The target is a dual specificity phosphatase from Pandoravirus, or possibly one domain of it.

Target sequence: MSSDNRGINNDVDPRNHASRIYPGLHLGSVDALKALARASPADQAGWCVVTLLSHQEKQGVPLPRYVDAHLLFVLDDVPSTDLSKHFEQCHAFIESAMARGKRVLVHCLAGISRSPTIVCAHLMLKCGMNAIGALDTVRRARPFVDPNPAFCCQLMALSLALASPSLPRGIYHRTGPAA

The site is mostly helical. Target residues Ala131 and Ile132 lie alongside a largely nonpolar stretch running from Pro149 through Cys153, Met156 and Ala157 to Ala161, while Arg139 and the loop residue Asp146 offer polar partners.

The binder is a 66-residue minibinder that starts from this sequence: MKKEEQLYDKDGKATITVYYDEETGKIKIDLKFDEDQNKESKESLRAFEKNNPSILKKIDFSSLED

Backbone model:
Amino acid sequence: MSSDNRGINNDVDPRNHASRIYPGLHLGSVDALKALARASPADQAGWCVVTLLSHQEKQGVPLPRYVDAHLLFVLDDVPSTDLSKHFEQCHAFIESAMARGKRVLVHCLAGISRSPTIVCAHLMLKCGMNAIGALDTVRRARPFVDPNPAFCCQLMALSLALASPSLPRGIYHRTGPAA
Amino acid sequence: MKKEEQLYDKDGKATITVYYDEETGKIKIDLKFDEDQNKESKESLRAFEKNNPSILKKIDFSSLED
Repeated sequence: MSSDNRGINNDVDPRNHASRIYPGLHLGSVDALKALARASPADQAGWCVVTLLSHQEKQGVPLPRYVDAHLLFVLDDVPSTDLSKHFEQCHAFIESAMARGKRVLVHCLAGISRSPTIVCAHLMLKCGMNAIGALDTVRRARPFVDPNPAFCCQLMALSLALASPSLPRGIYHRTGPAA
Repeated sequence: MKKEEQLYDKDGKATITVYYDEETGKIKIDLKFDEDQNKESKESLRAFEKNNPSILKKIDFSSLED
């Protein structure tokens, strides 16, 4: 392996910091952001970041000043939050970072609800997964992921939009518990 | 004929079920969260529909009004 992963991947407890979803894409907590902020400027420059924190959660959090790009949303982990209006922007941000050879951290406070939703939407848009497949993929890397119910509904609504307007098709039937 | 697909929580419990009703051509969504979570989730789906009207033309929200 040619890359140096000193920023995030060597943290003591990956459940509390970051989980690698696929090569270059990481899903994590605010502790992953803090670890990145403590890294050298050169190590930070290898990263792009998507941050999803409430106003209160953002207070006092050190930001990694030397990352290649930082997309920051101030929003709450509550059902009234509409994450879906950010799905395409976040997807494009992740794709652009990958095209430049950068690693991406997508994080919220605990890496349980807000940031997993964004990563699921990205997988759906990138790979053609339905909501079930995307969530299963994220849970294989970070098993305690559990987006709030409204975010699950937003992912299912996106899944229906991507699948075809009149019928749930093939993708939906592949994801049952028996499979 | 009706078809269904389910989204599951981290413990494997079904939380959202999507039904396709071939007689009406509509998609019905059933939410299996607690009462407050269901109410908030219905509001989230309606906001999504408002911002993406072509996507949700065929979803029958009448089952969500309870």

All the structures and outcomes described here are computed predictions, and none comes from an experiment.

## Glu5Leu

The Glu5Leu variant, altered in the binder's first strand, probably binds less strongly than the starting design. A carboxylate gives way to a branched hydrocarbon, but neither design can be placed reliably on the target, so there are no contacts to explain the difference. Glu5 stays.

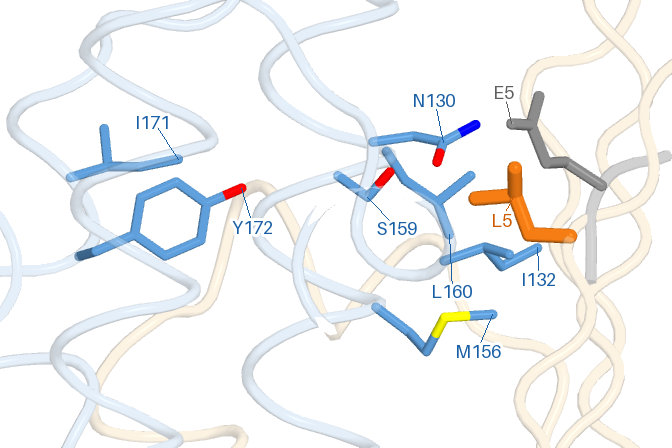
Glu5Leu near target Asn130, Ile132, Met156 and Ser159, with the old side chain gray, the new one orange and target residues blue. Dashes in these pictures mark polar contacts in a single prediction; only those that persist from model to model count as bonds in the text.

## Phe33Tyr and Ile55Leu

In the predictions, Phe33Tyr and Ile55Leu together appear to boost binding. The binder now settles into a defined position, with its loop residue Tyr33 against target Pro149 and Leu55, in its second helix, grazing target Ala161. Aromatic rings often pair well with proline, but phenylalanine has a ring too, and neither mutation is tested alone. Both are carried forward.

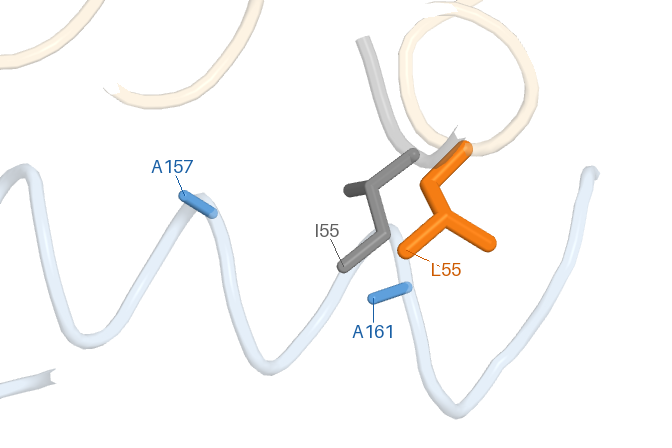
Ile55Leu with target Ala157 and Ala161.

## Tyr8Ala

Relative to the best design so far, Tyr8Ala makes the modelled interaction weaker. In the binder's first strand, Tyr8 rests on target Ile132 and hydrogen-bonds through its backbone to target Arg139. With alanine, the binder's placement becomes uncertain. Alanine could still make a backbone bond, so the missing ring is the likelier cause. Tyr8 is kept.

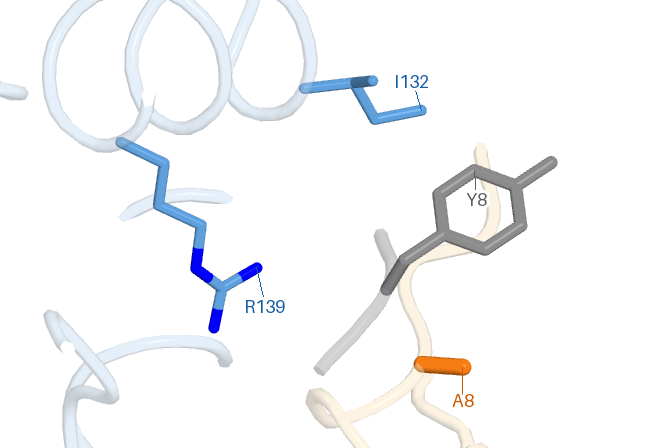
Tyr8Ala with target Ile132 and Arg139.

## Ser41Tyr

The Ser41Tyr candidate is predicted to bind far less strongly. Ser41, in the binder's first helix, only brushes target Pro149, Ala150 and Cys153, and the tyrosine version finds no convincing fit. Light contact need not mean spare room: the helix probably lies too close to the target here to admit a large ring. Serine stays.

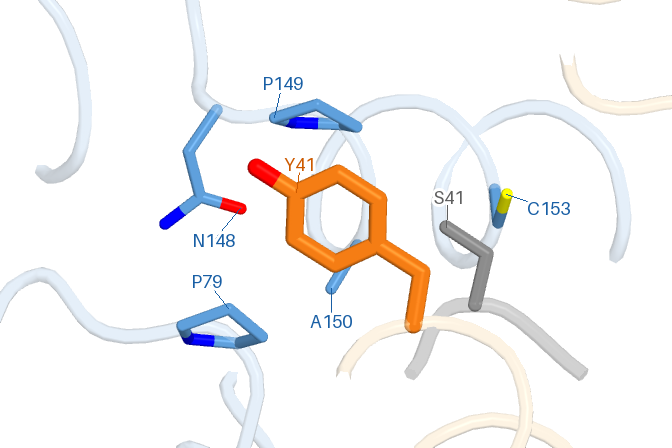
Ser41Tyr with target Pro149, Ala150 and Cys153.

## Tyr33Ile

As modelled, Tyr33Ile appears to compromise binding severely. The binder's loop gives up the ring that lay on target Pro149, and the complex is no longer well defined. This suggests that a flat aromatic face suits the proline better than a branched aliphatic group does, though it leaves the value of the hydroxyl open. Tyr33 is retained.

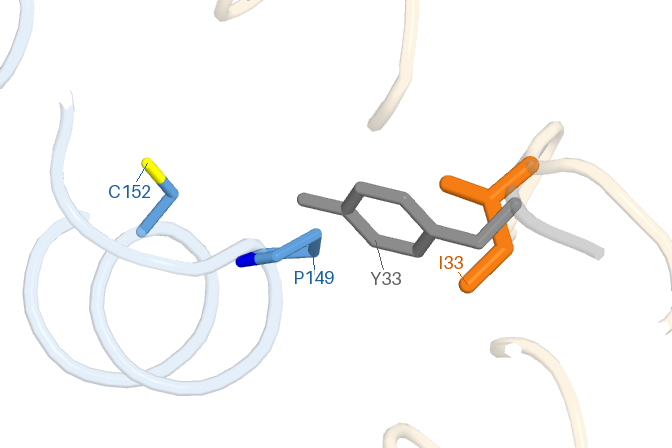
Tyr33Ile with target Pro149 and Cys152.

## Leu45Asp

Against the best design so far, Leu45Asp makes the predicted interaction much weaker. Leu45 reaches from the binder's first helix to target Cys153, whereas the aspartate variant cannot be positioned with confidence. A carboxylate here would presumably have to shed its water against a largely nonpolar surface, with little in return. Leucine stays.

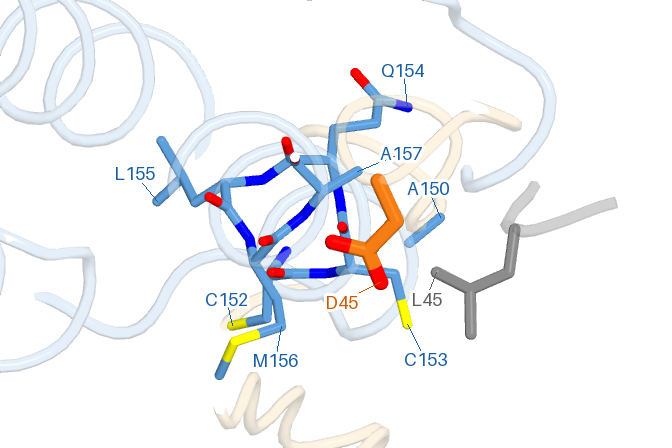
Leu45Asp, laid onto the earlier design's pose, with target Cys152, Cys153, Met156 and Ala157.

## Asp9Lys

The Asp9Lys variant is expected to bind far less strongly. Asp9 sits in a binder loop and hydrogen-bonds through its backbone to target Arg139, and with lysine no dependable arrangement emerges. A backbone bond does not itself explain a side-chain preference, but a positive charge near the arginine may be repelled, or the loop may change shape. Asp9 is kept.

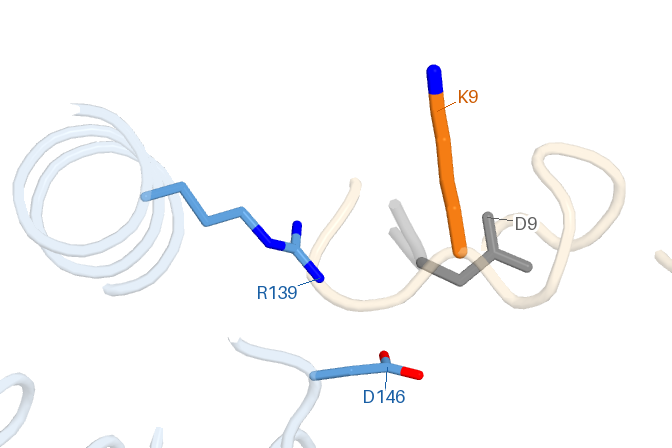
Asp9Lys with target Arg139 and Asp146.

## Lys10Gln

In the calculations, Lys10Gln appears to weaken binding. Lys10, in the same binder loop, lies against target Phe144 and Asp146, while glutamine leaves the binding mode unresolved. Lysine plausibly suits both neighbours, offering methylene groups to the phenylalanine and a positive charge to the aspartate. Glutamine, shorter and neutral, is not adopted.

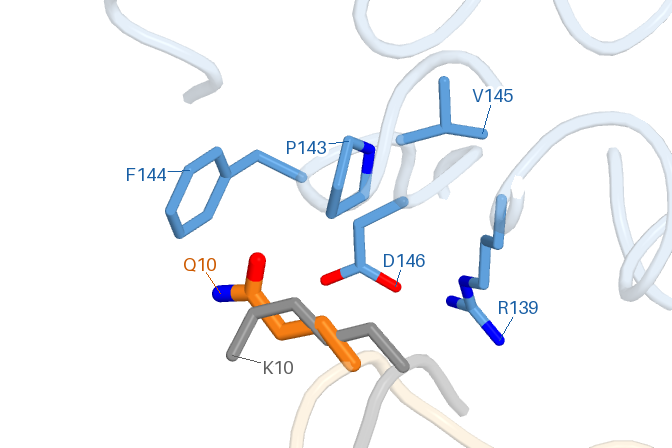
Lys10Gln with target Pro143, Phe144, Val145 and Asp146.

## Gln37Tyr and Ser44Ile

Compared with the best design so far, Gln37Tyr and Ser44Ile together make the computed interaction much weaker. Both sit in the binder's first helix, where Gln37 meets target Pro149 and Ser44 meets target Ala150. The double mutant has no clear placement. Added bulk may crowd the helix off the surface, but either mutation could be responsible, and both are dropped.

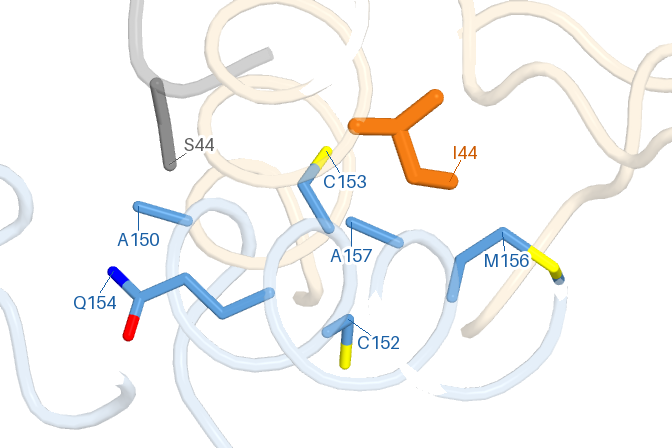
Ser44Ile, laid onto the earlier design's pose, with target Ala150, Cys153 and Gln154.

## Val18Ala

The Val18Ala candidate is predicted to bind far more strongly. In the binder's second strand, alanine contacts the same target residues as valine did, Met156 and Leu160. The new contacts are elsewhere, as binder Glu5 now rests against target Ala131 and Ile132. The smaller side chain probably lets the sheet seat more closely, bringing the first strand with it. Ala18 is carried forward.

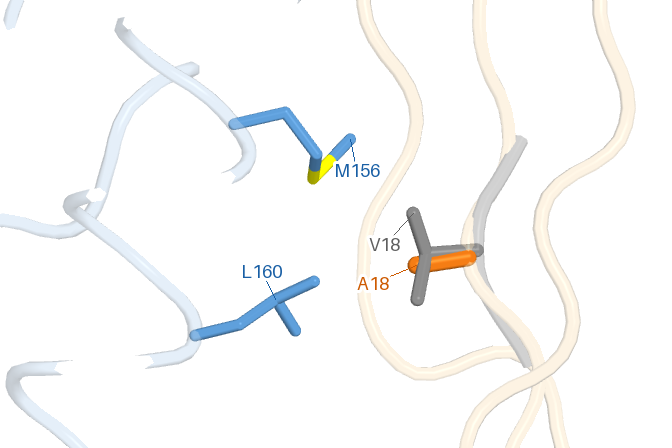
Val18Ala with target Met156 and Leu160.

## Glu4Leu

As computed, Glu4Leu appears to improve binding. Glu4, in the binder's first strand, has no consistent partner on the target, whereas leucine reaches Leu167 in a target loop. Pairing the two leucines likely extends the buried nonpolar surface. Leu4 joins the best design so far.

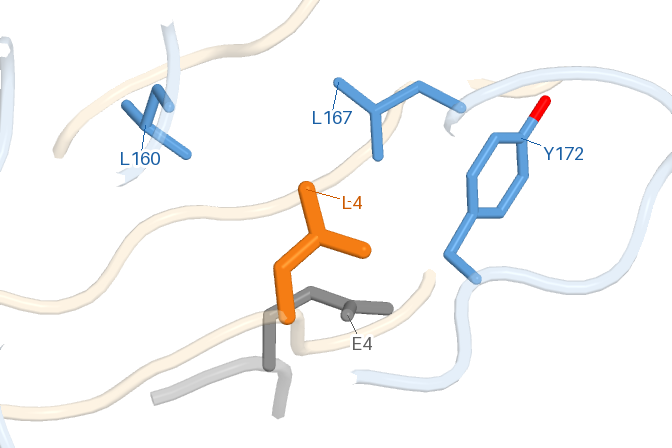
Glu4Leu with target Leu160, Leu167 and Tyr172.

## Phe48Ile

Relative to the best design so far, Phe48Ile leaves the predicted interaction about as strong. Phe48, in the binder's first helix, spans target Ser84, Ala157 and Leu158. Isoleucine keeps target Ala157 and trades the other two for Gln154, while binder Lys58 gains a hydrogen bond to target Ser164. The gains and losses may roughly cancel, and Phe48 stays.

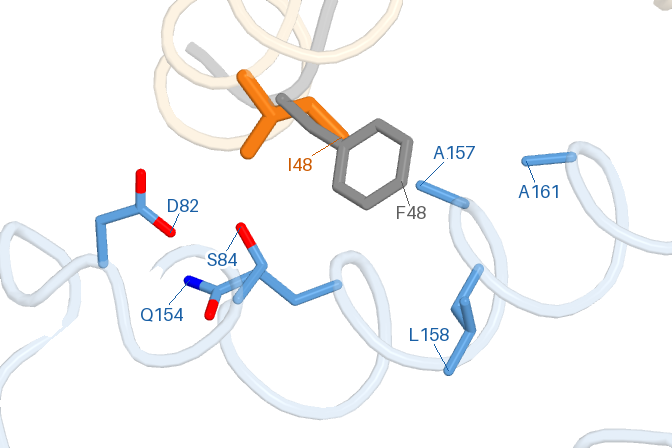
Phe48Ile with target Ser84, Gln154, Ala157 and Leu158.

## Glu49Phe

The Glu49Phe variant is expected to bind more strongly. Glu49, in the binder's first helix, makes no lasting contact with the phosphatase, but phenylalanine lies on target Ala157. A small alanine leaves room above it, and the ring probably covers nonpolar surface that a carboxylate cannot use. Phe49 is carried forward.

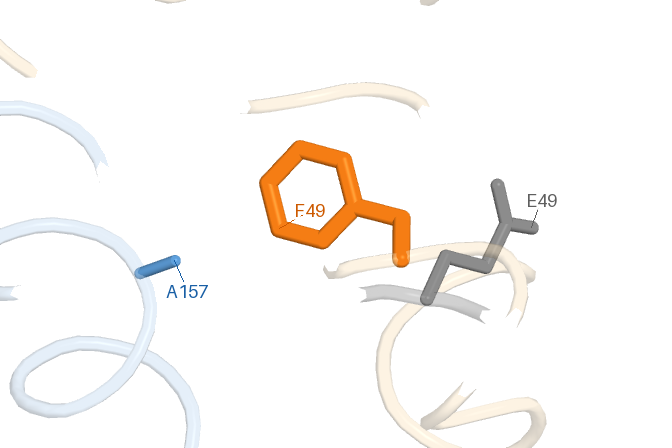
Glu49Phe with target Ala157.

## Leu7Ala

In the predictions, Leu7Ala appears to impair binding greatly. From the binder's first strand, Leu7 nestles among target Ala131, Ile132, Cys152 and Met156. Alanine only skims target Ile132 and Met156, and binder Ala18 also loses its contact with that methionine. Shortening this side chain likely opens a cavity and loosens the neighbouring packing. Leu7 is kept.

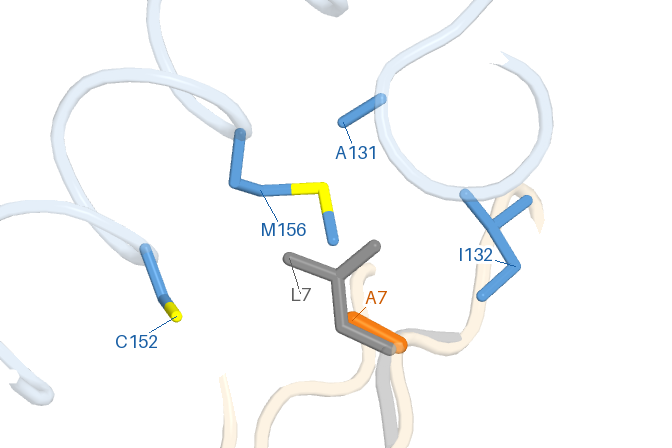
Leu7Ala with target Ala131, Ile132, Cys152 and Met156.

## Glu5His and Asn51Ile

Against the best design so far, Glu5His and Asn51Ile together make the modelled interaction much weaker. By now, binder Glu5 sits among target Asn130, Ala131, Ile132 and Met156, hydrogen-bonding to target Ser159 and to the backbone of target Ala131 and Ile132. Asn51, in the binder's first helix, has no regular target partner. The double mutant lacks a reliable position. Histidine would struggle to reproduce the carboxylate's bonds, making it the likelier cause, although the two effects are not separated. Neither mutation is kept.

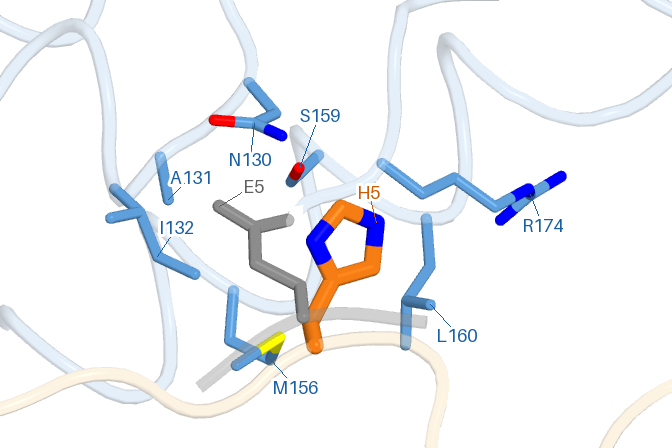
Glu5His with target Asn130, Ala131, Ile132, Met156 and Ser159.

## Gln6Phe and Asn51Thr

The candidate with Gln6Phe and Asn51Thr is predicted to bind less strongly. In the binder's first strand, phenylalanine turns Gln6's glancing contact with target Ile132 into fuller packing, and binder Tyr8 gains a hydrogen bond to target Asp136. Binder position 51 has no persistent target contact with either side chain. These contacts do not explain the decline, which cannot be assigned to one mutation. Both are dropped.

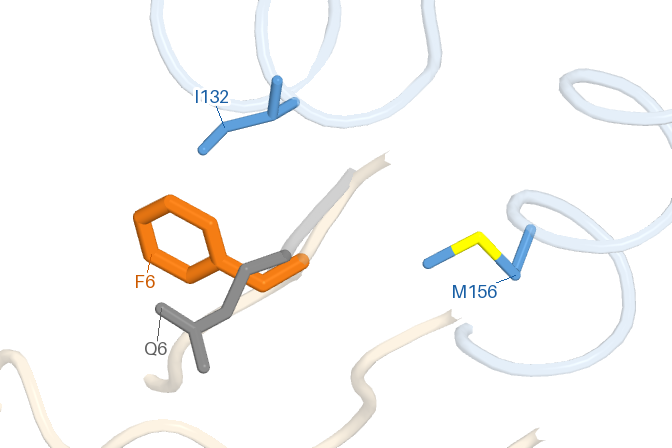
Gln6Phe with target Ile132 and Met156.

## The design and its interface

The best design overall carries Glu4Leu, Val18Ala, Phe33Tyr, Glu49Phe and Ile55Leu. It is predicted to bind far more strongly than the start, through a confidently modelled interface.

Its sequence is: MKKLEQLYDKDGKATITAYYDEETGKIKIDLKYDEDQNKESKESLRAFFKNNPSLLKKIDFSSLED

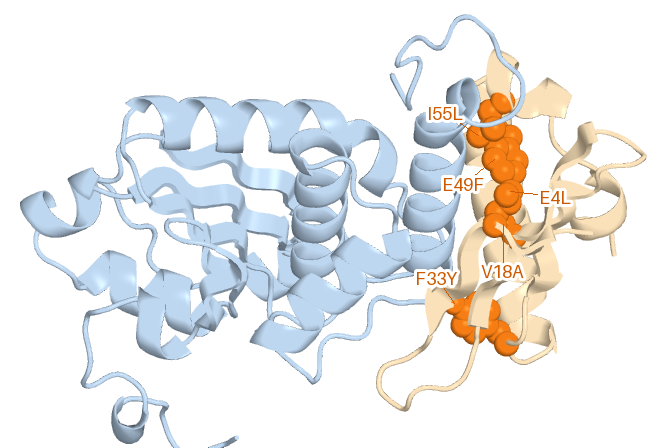
The whole final complex, with the target pale blue, the binder pale orange and the side chains that differ from the start as orange spheres.

On the binder's strands, the predictions favor glutamate at position 5, hydrogen-bonding to target Ser159 and the backbone of Ala131 and Ile132, with mostly nonpolar packing around it. Binder Leu7 fills the space among target Ala131, Ile132, Cys152 and Met156, Tyr8 covers target Ile132, and leucine is preferred to glutamate at position 4. Alanine does much better than valine at position 18, facing target Met156 and Leu160, a surface that binder Ile16 and Ile27 also help cover.

In the binder's loops, they favor Asp9 near target Arg139, Lys10 beside target Asp146, and an aromatic ring at position 33 on target Pro149. The first helix appears to need a small residue at 41, a hydrophobe at 45 against target Cys153, and nonpolar side chains around target Ala157, with phenylalanine or isoleucine at 48 and phenylalanine at 49. Binder Ser44 adds a hydrogen bond to target Gln154, and binder Leu55 continues the packing onto target Leu160 and Ala161.

The predictions argue against adding bulk where the binder's first helix passes target Pro149 and Ala150, trimming binder Leu7 or Tyr8, or replacing binder Glu5. They also disfavor a carboxylate at binder position 45, a reversed charge at 9 and the loss of lysine at 10.